Scientist: The site on this phage protein is mostly helical, with greasy side chains lying among charged ones. How does a small binder cover the former while accommodating the latter? Here are the sequences.

Target: MSRNIENTRIDKAEYKRIMTNRINEVLESEKGTDFNALIFKGYIEKNGANNLVLSLNQEGHRVITPYGTRKWLTTDIREWVLREENQKNINKDLADIVITMINYTGKASFEQRLFRSMKKVFKL

Starting minibinder: MPNETDPEKYIRALIRINARFFVAMRKPPPPGMSRKEKALSILDELEKNLAPRPAAFVRRLKAAIRQ

In silico complex, binder last:
Amino acid sequence: MSRNIENTRIDKAEYKRIMTNRINEVLESEKGTDFNALIFKGYIEKNGANNLVLSLNQEGHRVITPYGTRKWLTTDIREWVLREENQKNINKDLADIVITMINYTGKASFEQRLFRSMKKVFKL
Amino acid sequence: MPNETDPEKYIRALIRINARFFVAMRKPPPPGMSRKEKALSILDELEKNLAPRPAAFVRRLKAAIRQ
Repeated sequence: MSRNIENTRIDKAEYKRIMTNRINEVLESEKGTDFNALIFKGYIEKNGANNLVLSLNQEGHRVITPYGTRKWLTTDIREWVLREENQKNINKDLADIVITMINYTGKASFEQRLFRSMKKVFKL
Repeated sequence: MPNETDPEKYIRALIRINARFFVAMRKPPPPGMSRKEKALSILDELEKNLAPRPAAFVRRLKAAIRQ
């Protein structure tokens, strides 16, 4: 006999359904087509920073520096997402999801990703 | 009319808690407040409006910060 709180565990299939629906909802609600939207939506649509960086570079996007241009790196995605100006110009729920996920790239479930992200925030 | 289920609420709460905490902790604390004090203050505020399961998660995080 288990306590009612312990009996509310989300099985893997239900968790996946919930996250799929949530992600689709926030992607649909963000109507922007500007570069900022490309980054935030692309993080999800490309399933992480590695695939997003590859897509950006293949499409000819470059990082502009005082010394010239260079290809995008995954750290550039992180810095972009964490800049407050960019967060203000995107759907807040979408931003919350991407901010939560950006510091974790493992193969664990989404819930485990959230836990690891929370641990990283704790270390600050 | 269907409402958001308890699992959906839990997941949304965890996402919001993590994002708000992470973003807030990137700014320095006000003068006279330690980083630990700022962290605990943010989490105390968030905990008061949470259902039991996400509140318990926040309490575990606060305990880890106090360590």

Colleague: Its first helix does most of the covering, placing I11 against target I10, Y15 and I18, and I15 against target M19, D96 and I97. All structures and outcomes here are computed, and none comes from an assay.

Scientist: In that helix, binder E8 rests on target I18. Say we engineer in E8->M. Is the prediction a gain, a loss or no real change in binding?

Colleague: A loss, and the variant has no reliable pose. Methionine seems a natural partner for isoleucine, so the contacts leave this unexplained.

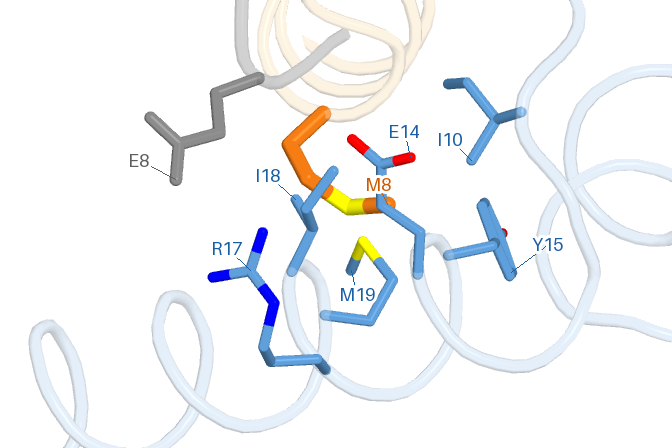
E8->M overlaid on the earlier pose near target I18, with the old side chain gray, the new one orange and target residues blue. Dashes in these pictures mark polar contacts in a single prediction; only those that persist from model to model count as bonds in the text.

Scientist: R59, in the binder's third helix, has no lasting contact with the target. Does R59->E improve predicted recognition?

Colleague: Yes, it improves, and this becomes the running best. E59 makes no steady contact either, but binder R20 gains a salt bridge to target D96, and binder A39 meets target F122. The effect is presumably indirect, perhaps through the binder's charge balance.

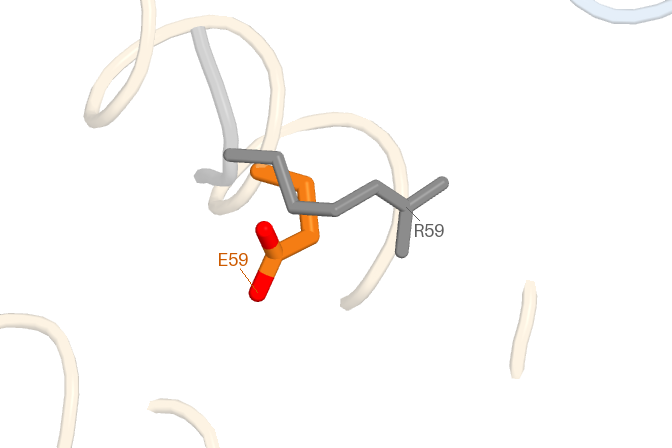
R59->E, with no target residue close enough to draw.

Scientist: Take that R20, in the first helix, paired with target D96. Does R20->F weaken or strengthen the modelled association?

Colleague: It weakens it greatly, leaving no dependable pose. A phenyl ring cannot pair with a carboxylate, which may be the reason.

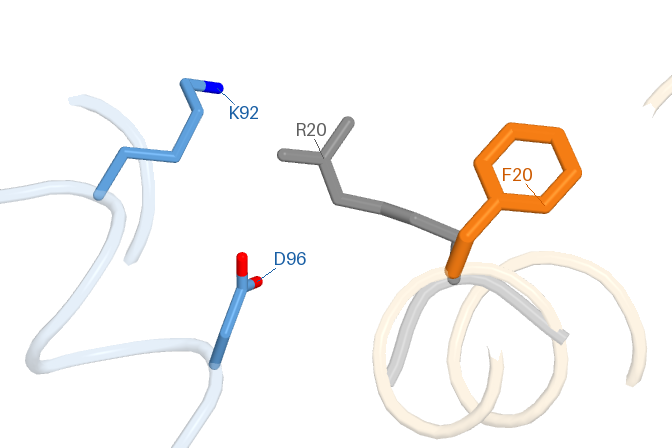
R20->F overlaid on the earlier pose beside target K92 and D96.

Scientist: Binder R53, in the third helix, just grazes target T8 and I10. With R53->N, should we expect a gain, a loss or no change?

Colleague: A predicted loss. N53 holds no steady contact. Arginine's reach may be useful, though such light contact is thin evidence.

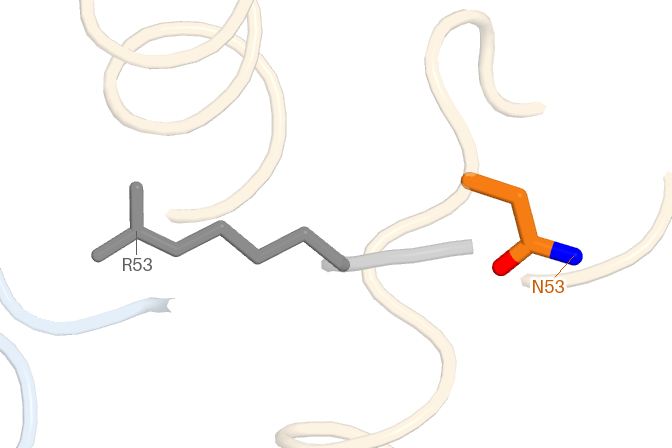
R53->N with the old binder overlaid on the new pose and no target residue near enough to draw.

Scientist: Binder A19, in the first helix, sits against target D96 and I99. Does A19->I improve computed recognition?

Colleague: No, it worsens. The binder adopts a different pose, with I19 against target D96 and L114. The original arrangement probably lacks room for a branched side chain.

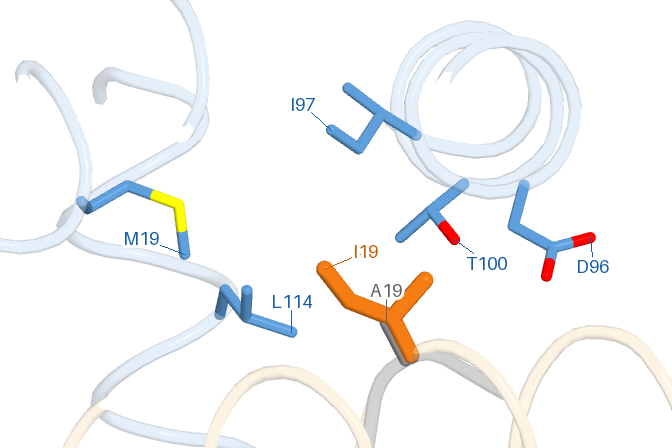
A19->I with the old binder overlaid on the new pose, near target D96 and L114.

Scientist: Back to binder R20 and its salt bridge with target D96. Does R20->T weaken or strengthen the predicted association?

Colleague: It weakens it sharply, and no pose is trustworthy. A small polar residue fares as poorly as a large aromatic one, suggesting that arginine's charge and length are what count.

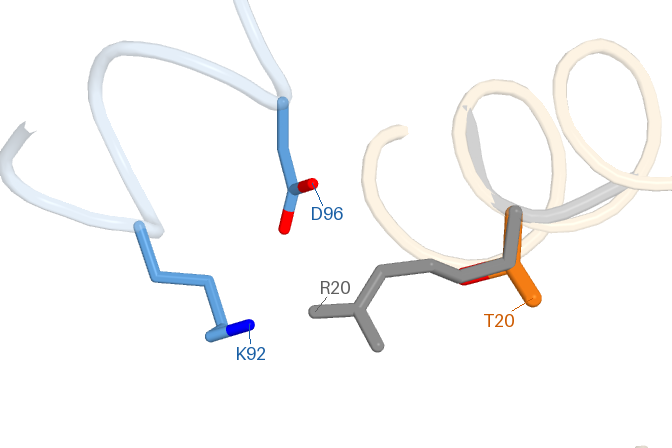
R20->T overlaid on the earlier pose beside target K92 and D96.

Scientist: Binder F22, in the first helix, touches target L82, I99, N103 and V121. Say we introduce F22->M. What happens to modelled binding?

Colleague: It gains, and the substitution joins R59->E in the running best. M22 keeps N103 and V121. Binder R16 now lies against target D96 and binder R20 hydrogen-bonds to target Q87, while binder I17 loses its packing on target M118. A flexible hydrophobic chain may let the helix settle better than a rigid ring does.

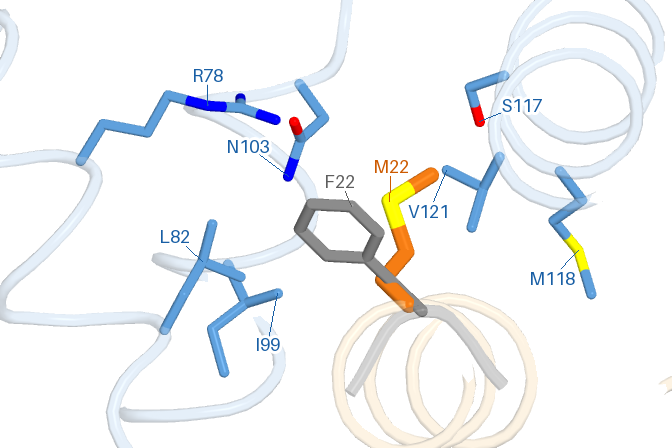
F22->M among target L82, I99, N103 and V121.

Scientist: Binder I17 now only brushes target M118, while F57, in the binder's third helix, lies on target L114, F115 and M118. Do I17->H and F57->V together improve predicted recognition?

Colleague: No, it becomes far worse, with no credible pose. Adding polarity and removing a ring could each disturb that hydrophobic patch, but this trial cannot separate them.

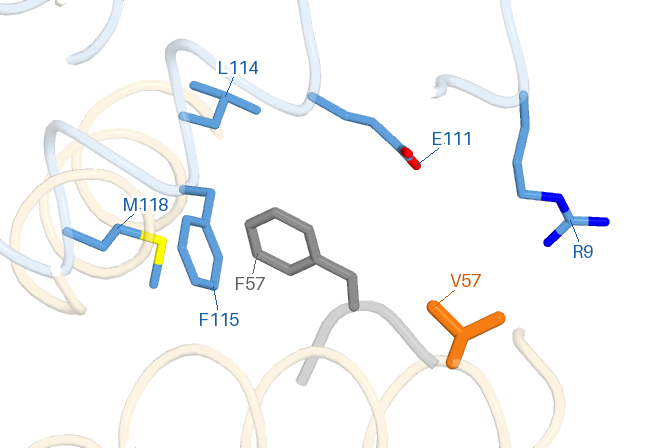
F57->V overlaid on the earlier pose near target L114, F115 and M118.

Scientist: In the first helix, binder I11 touches target I10, Y15, I18 and F110, and binder L14 touches target F110, E111 and L114. Does pairing I11->L with L14->F weaken or strengthen the computed association?

Colleague: It weakens it greatly. L11 loses I10, and F14 loses F110. Elsewhere, binder Y10 leaves target E111, binder N18 leaves target M118, and binder R20 drops its bond to target Q87. Both substitutions stay hydrophobic, so shape is the likely problem, though neither can be singled out.

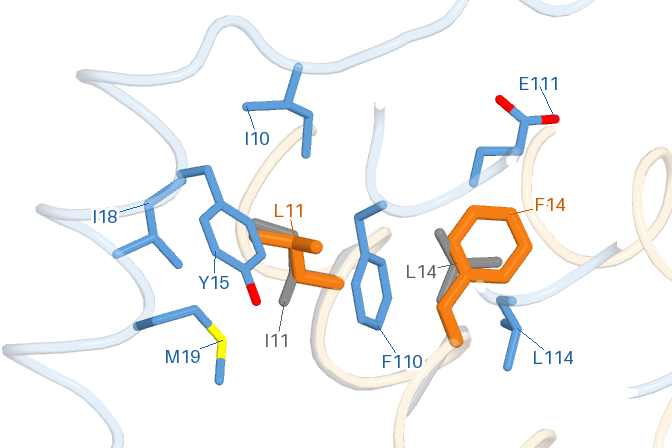
I11->L and L14->F near target I10, Y15, I18, F110 and L114.

Scientist: Say we make F57->V alone, at the binder ring that covers target L114, F115 and M118. Predicted gain, loss or no change?

Colleague: A large loss. The pose shifts, with V57 on target F122 instead. Binder I11 loses target F110, binder F21 loses target M118, and binder R20 trades its bond to target Q87 for a spot near the like-charged K92. Valine is probably too small to span the patch. This substitution does heavy damage even without I17->H.

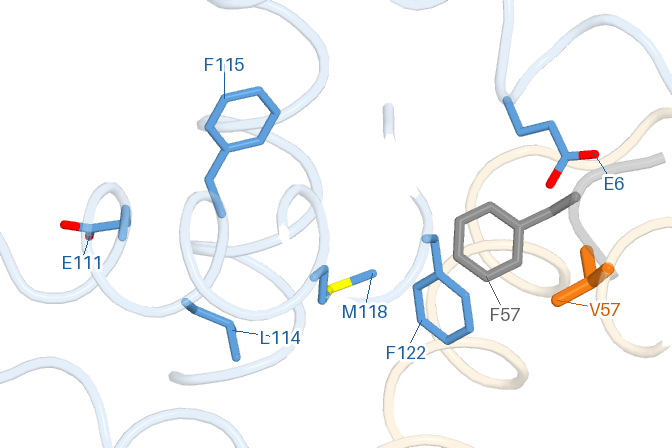
F57->V with target L114, F115, M118 and F122.

Scientist: Binder R16, in the first helix, forms salt bridges with target D93 and D96 and leans on D96. Does R16->Y improve modelled recognition?

Colleague: No, it worsens severely, and no convincing pose emerges. Tyrosine can donate a hydrogen bond but offers no positive charge, which these aspartates seem to favor.

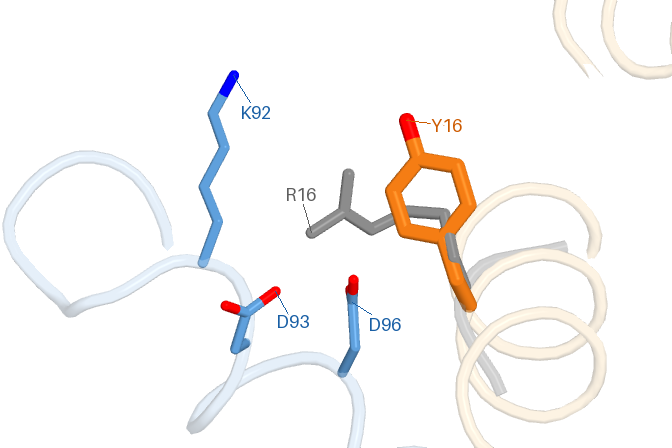
R16->Y overlaid on the earlier pose near target D93 and D96.

Scientist: R35, in the binder's second helix, hydrogen-bonds to the backbone of target V121, F122 and L124, and rests against L124. Does R35->I weaken or strengthen the predicted association?

Colleague: It weakens it. I35 simply packs against F122. Binder R53 gains a backbone bond to target T8, but binder R16 loses target D93 and D96. Isoleucine's side chain donates no hydrogen bonds, so it probably leaves the end of the target chain less well held.

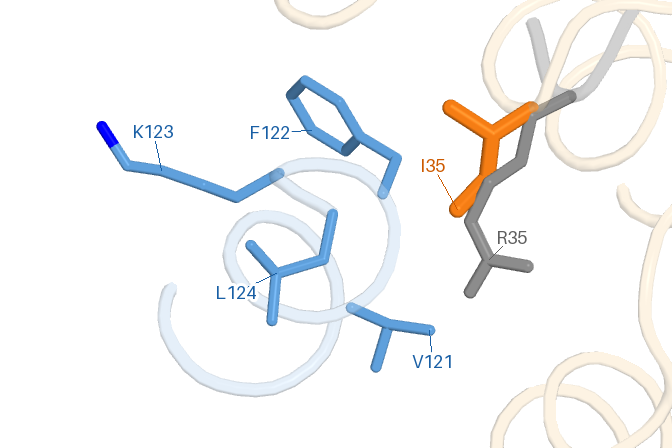
R35->I beside target V121, F122 and L124.

Scientist: Binder M22 lies against target N103 and V121. With M22->K, is a gain, a loss or no change expected?

Colleague: A large predicted loss. The pose moves, K22 finds no stable contact, and binder L14 comes off target L114. Lysine is flexible like methionine, but its charge is probably costly to bury where both uncharged side chains could pack.

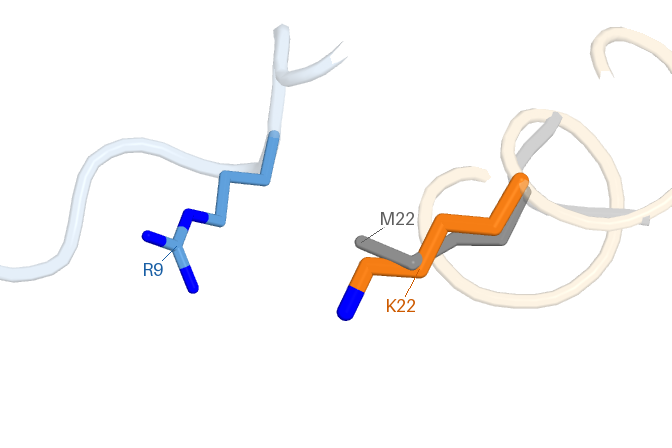
M22->K with the old binder overlaid on the new pose, near target R9.

Scientist: Binder I15 nestles among target M19, D96, I97 and F110, with a backbone hydrogen bond to target T100. Does I15->R improve computed recognition?

Colleague: No, it is far worse, and the pose becomes uncertain. Despite D96 nearby, this pocket is largely nonpolar and likely cannot house a long, charged side chain.

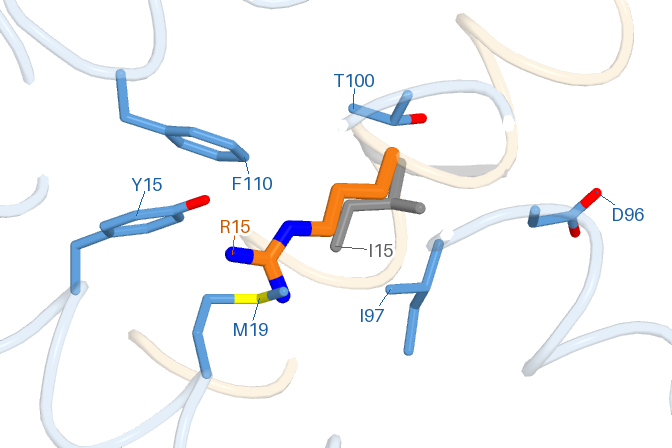
I15->R overlaid on the earlier pose among target M19, D96, I97, T100 and F110.

Scientist: M1, in the binder's opening loop, has no consistent target contact. Does M1->N weaken or strengthen the modelled association?

Colleague: It weakens it. N1 has none either. Binder A64 gains target F115, while binder P7, L14 and R16 lose their packing on target I10, E111 and D96, respectively. Why the terminus should affect them is unclear.

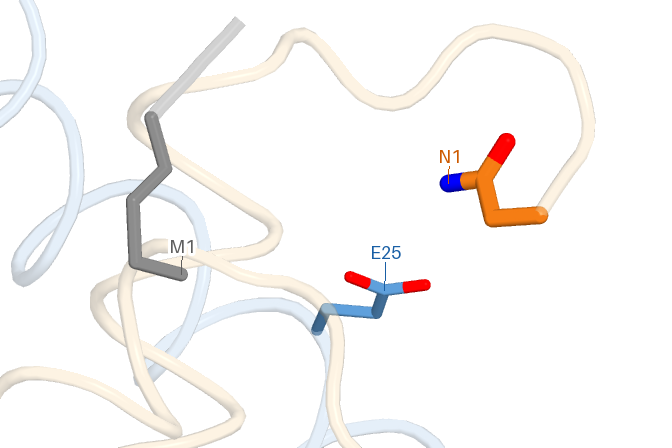
M1->N with the old binder overlaid on the new pose, near target E25.

Scientist: Again, binder I11 touches target I10, Y15, I18 and F110, and binder R35 holds the backbone of target V121, F122 and L124. Say we combine I11->L with R35->K. Predicted gain, loss or no change?

Colleague: A loss. L11 exchanges I10 for M19. K35 keeps the backbone bonds to F122 and L124 but not V121, and packs on F122 instead of L124. Leucine's different branching or lysine's smaller bonding group could be responsible, since neither is tested alone.

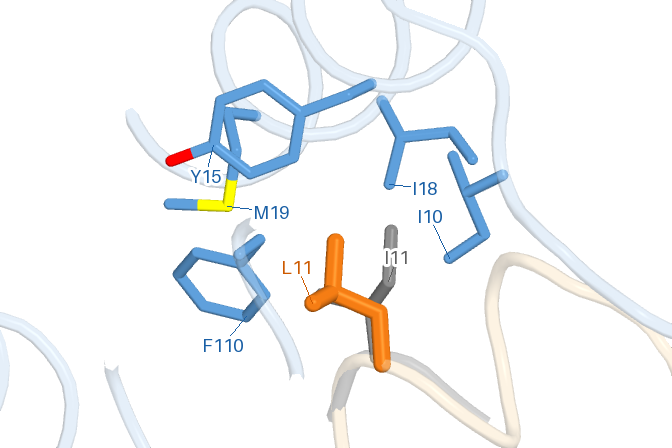
I11->L among target I10, Y15, I18, M19 and F110.

Scientist: Binder N18, in the first helix, hydrogen-bonds to target T100 and S117 and touches L114 and M118. Binder L61, in the third, lies on target F115 and M118. Do N18->S and L61->A together improve predicted recognition?

Colleague: Yes, it improves, and both enter the running best. Yet S18 only skims T100 and M118, and A61 has no steady contact. Binder P7 also loses target I10, binder L14 loses target E111, and binder R16 loses its bridge to target D93. Smaller side chains might relieve crowding, but the contacts do not explain the gain, and neither substitution can take the credit alone.

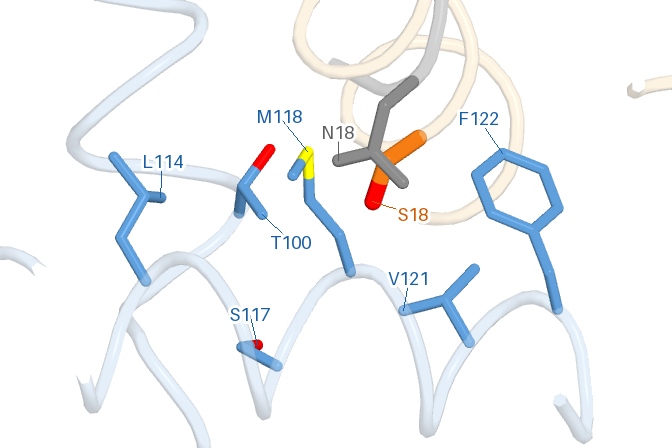
N18->S near target T100, S117 and M118.

Scientist: Binder K9, in the first helix, makes no sustained target contact. Does K9->R weaken or strengthen the computed association?

Colleague: It weakens it. Binder R9 also stays clear of the target, and binder R20 regains its salt bridge to target D96, so the contacts offer no explanation.

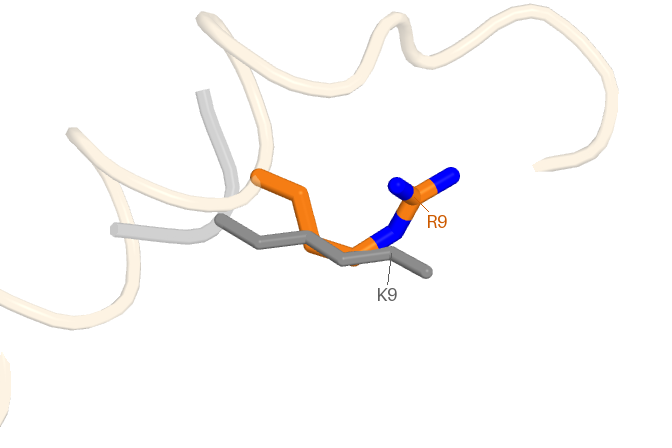
K9->R, with no target residue close enough to draw.

Scientist: Which design comes out best overall?

Colleague: The one carrying R59->E, F22->M, N18->S and L61->A. It is predicted to be far better than the start, with a confidently modelled interface.

Its sequence is: MPNETDPEKYIRALIRISARFMVAMRKPPPPGMSRKEKALSILDELEKNLAPRPAAFVERAKAAIRQ

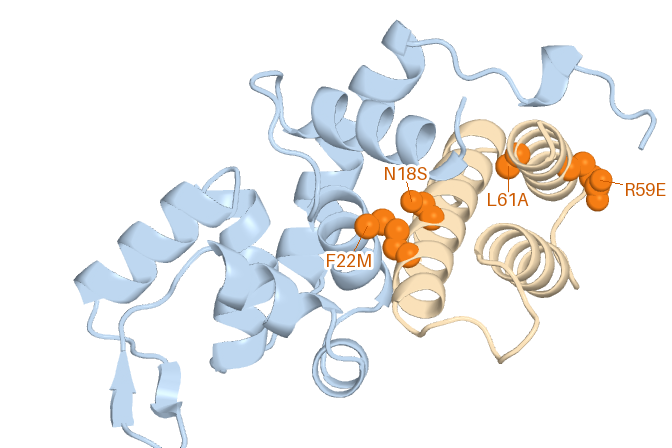
The whole final complex, with the target pale blue, the binder pale orange and side chains that differ from the start as orange spheres.

Scientist: So what does this target want from a binder?

Colleague: The predictions favor a first helix with well-fitted hydrophobic side chains. Binder I11 covers target I10, Y15 and I18, and binder I15 sits against target M19, D96 and I97. A small A19 fits beside target D96 and I99, and a flexible, uncharged M22 meets target I99, T100 and V121. Further along, binder V23 touches target E84 and I99, and binder R26 pairs with target E79.

They also favor keeping binder R16 and R20 for the area around target D96, R35 for the target's terminal backbone, and the large F57 for the patch at target L114, F115 and M118. That evidence comes from earlier designs, as these are not among the final model's main contacts. Glutamate is favored at binder position 59, as are smaller residues at 18 and 61 when taken together. The changes to avoid are charge at 15 or 22, extra bulk at 19, shrinking 57 and replacing those arginines.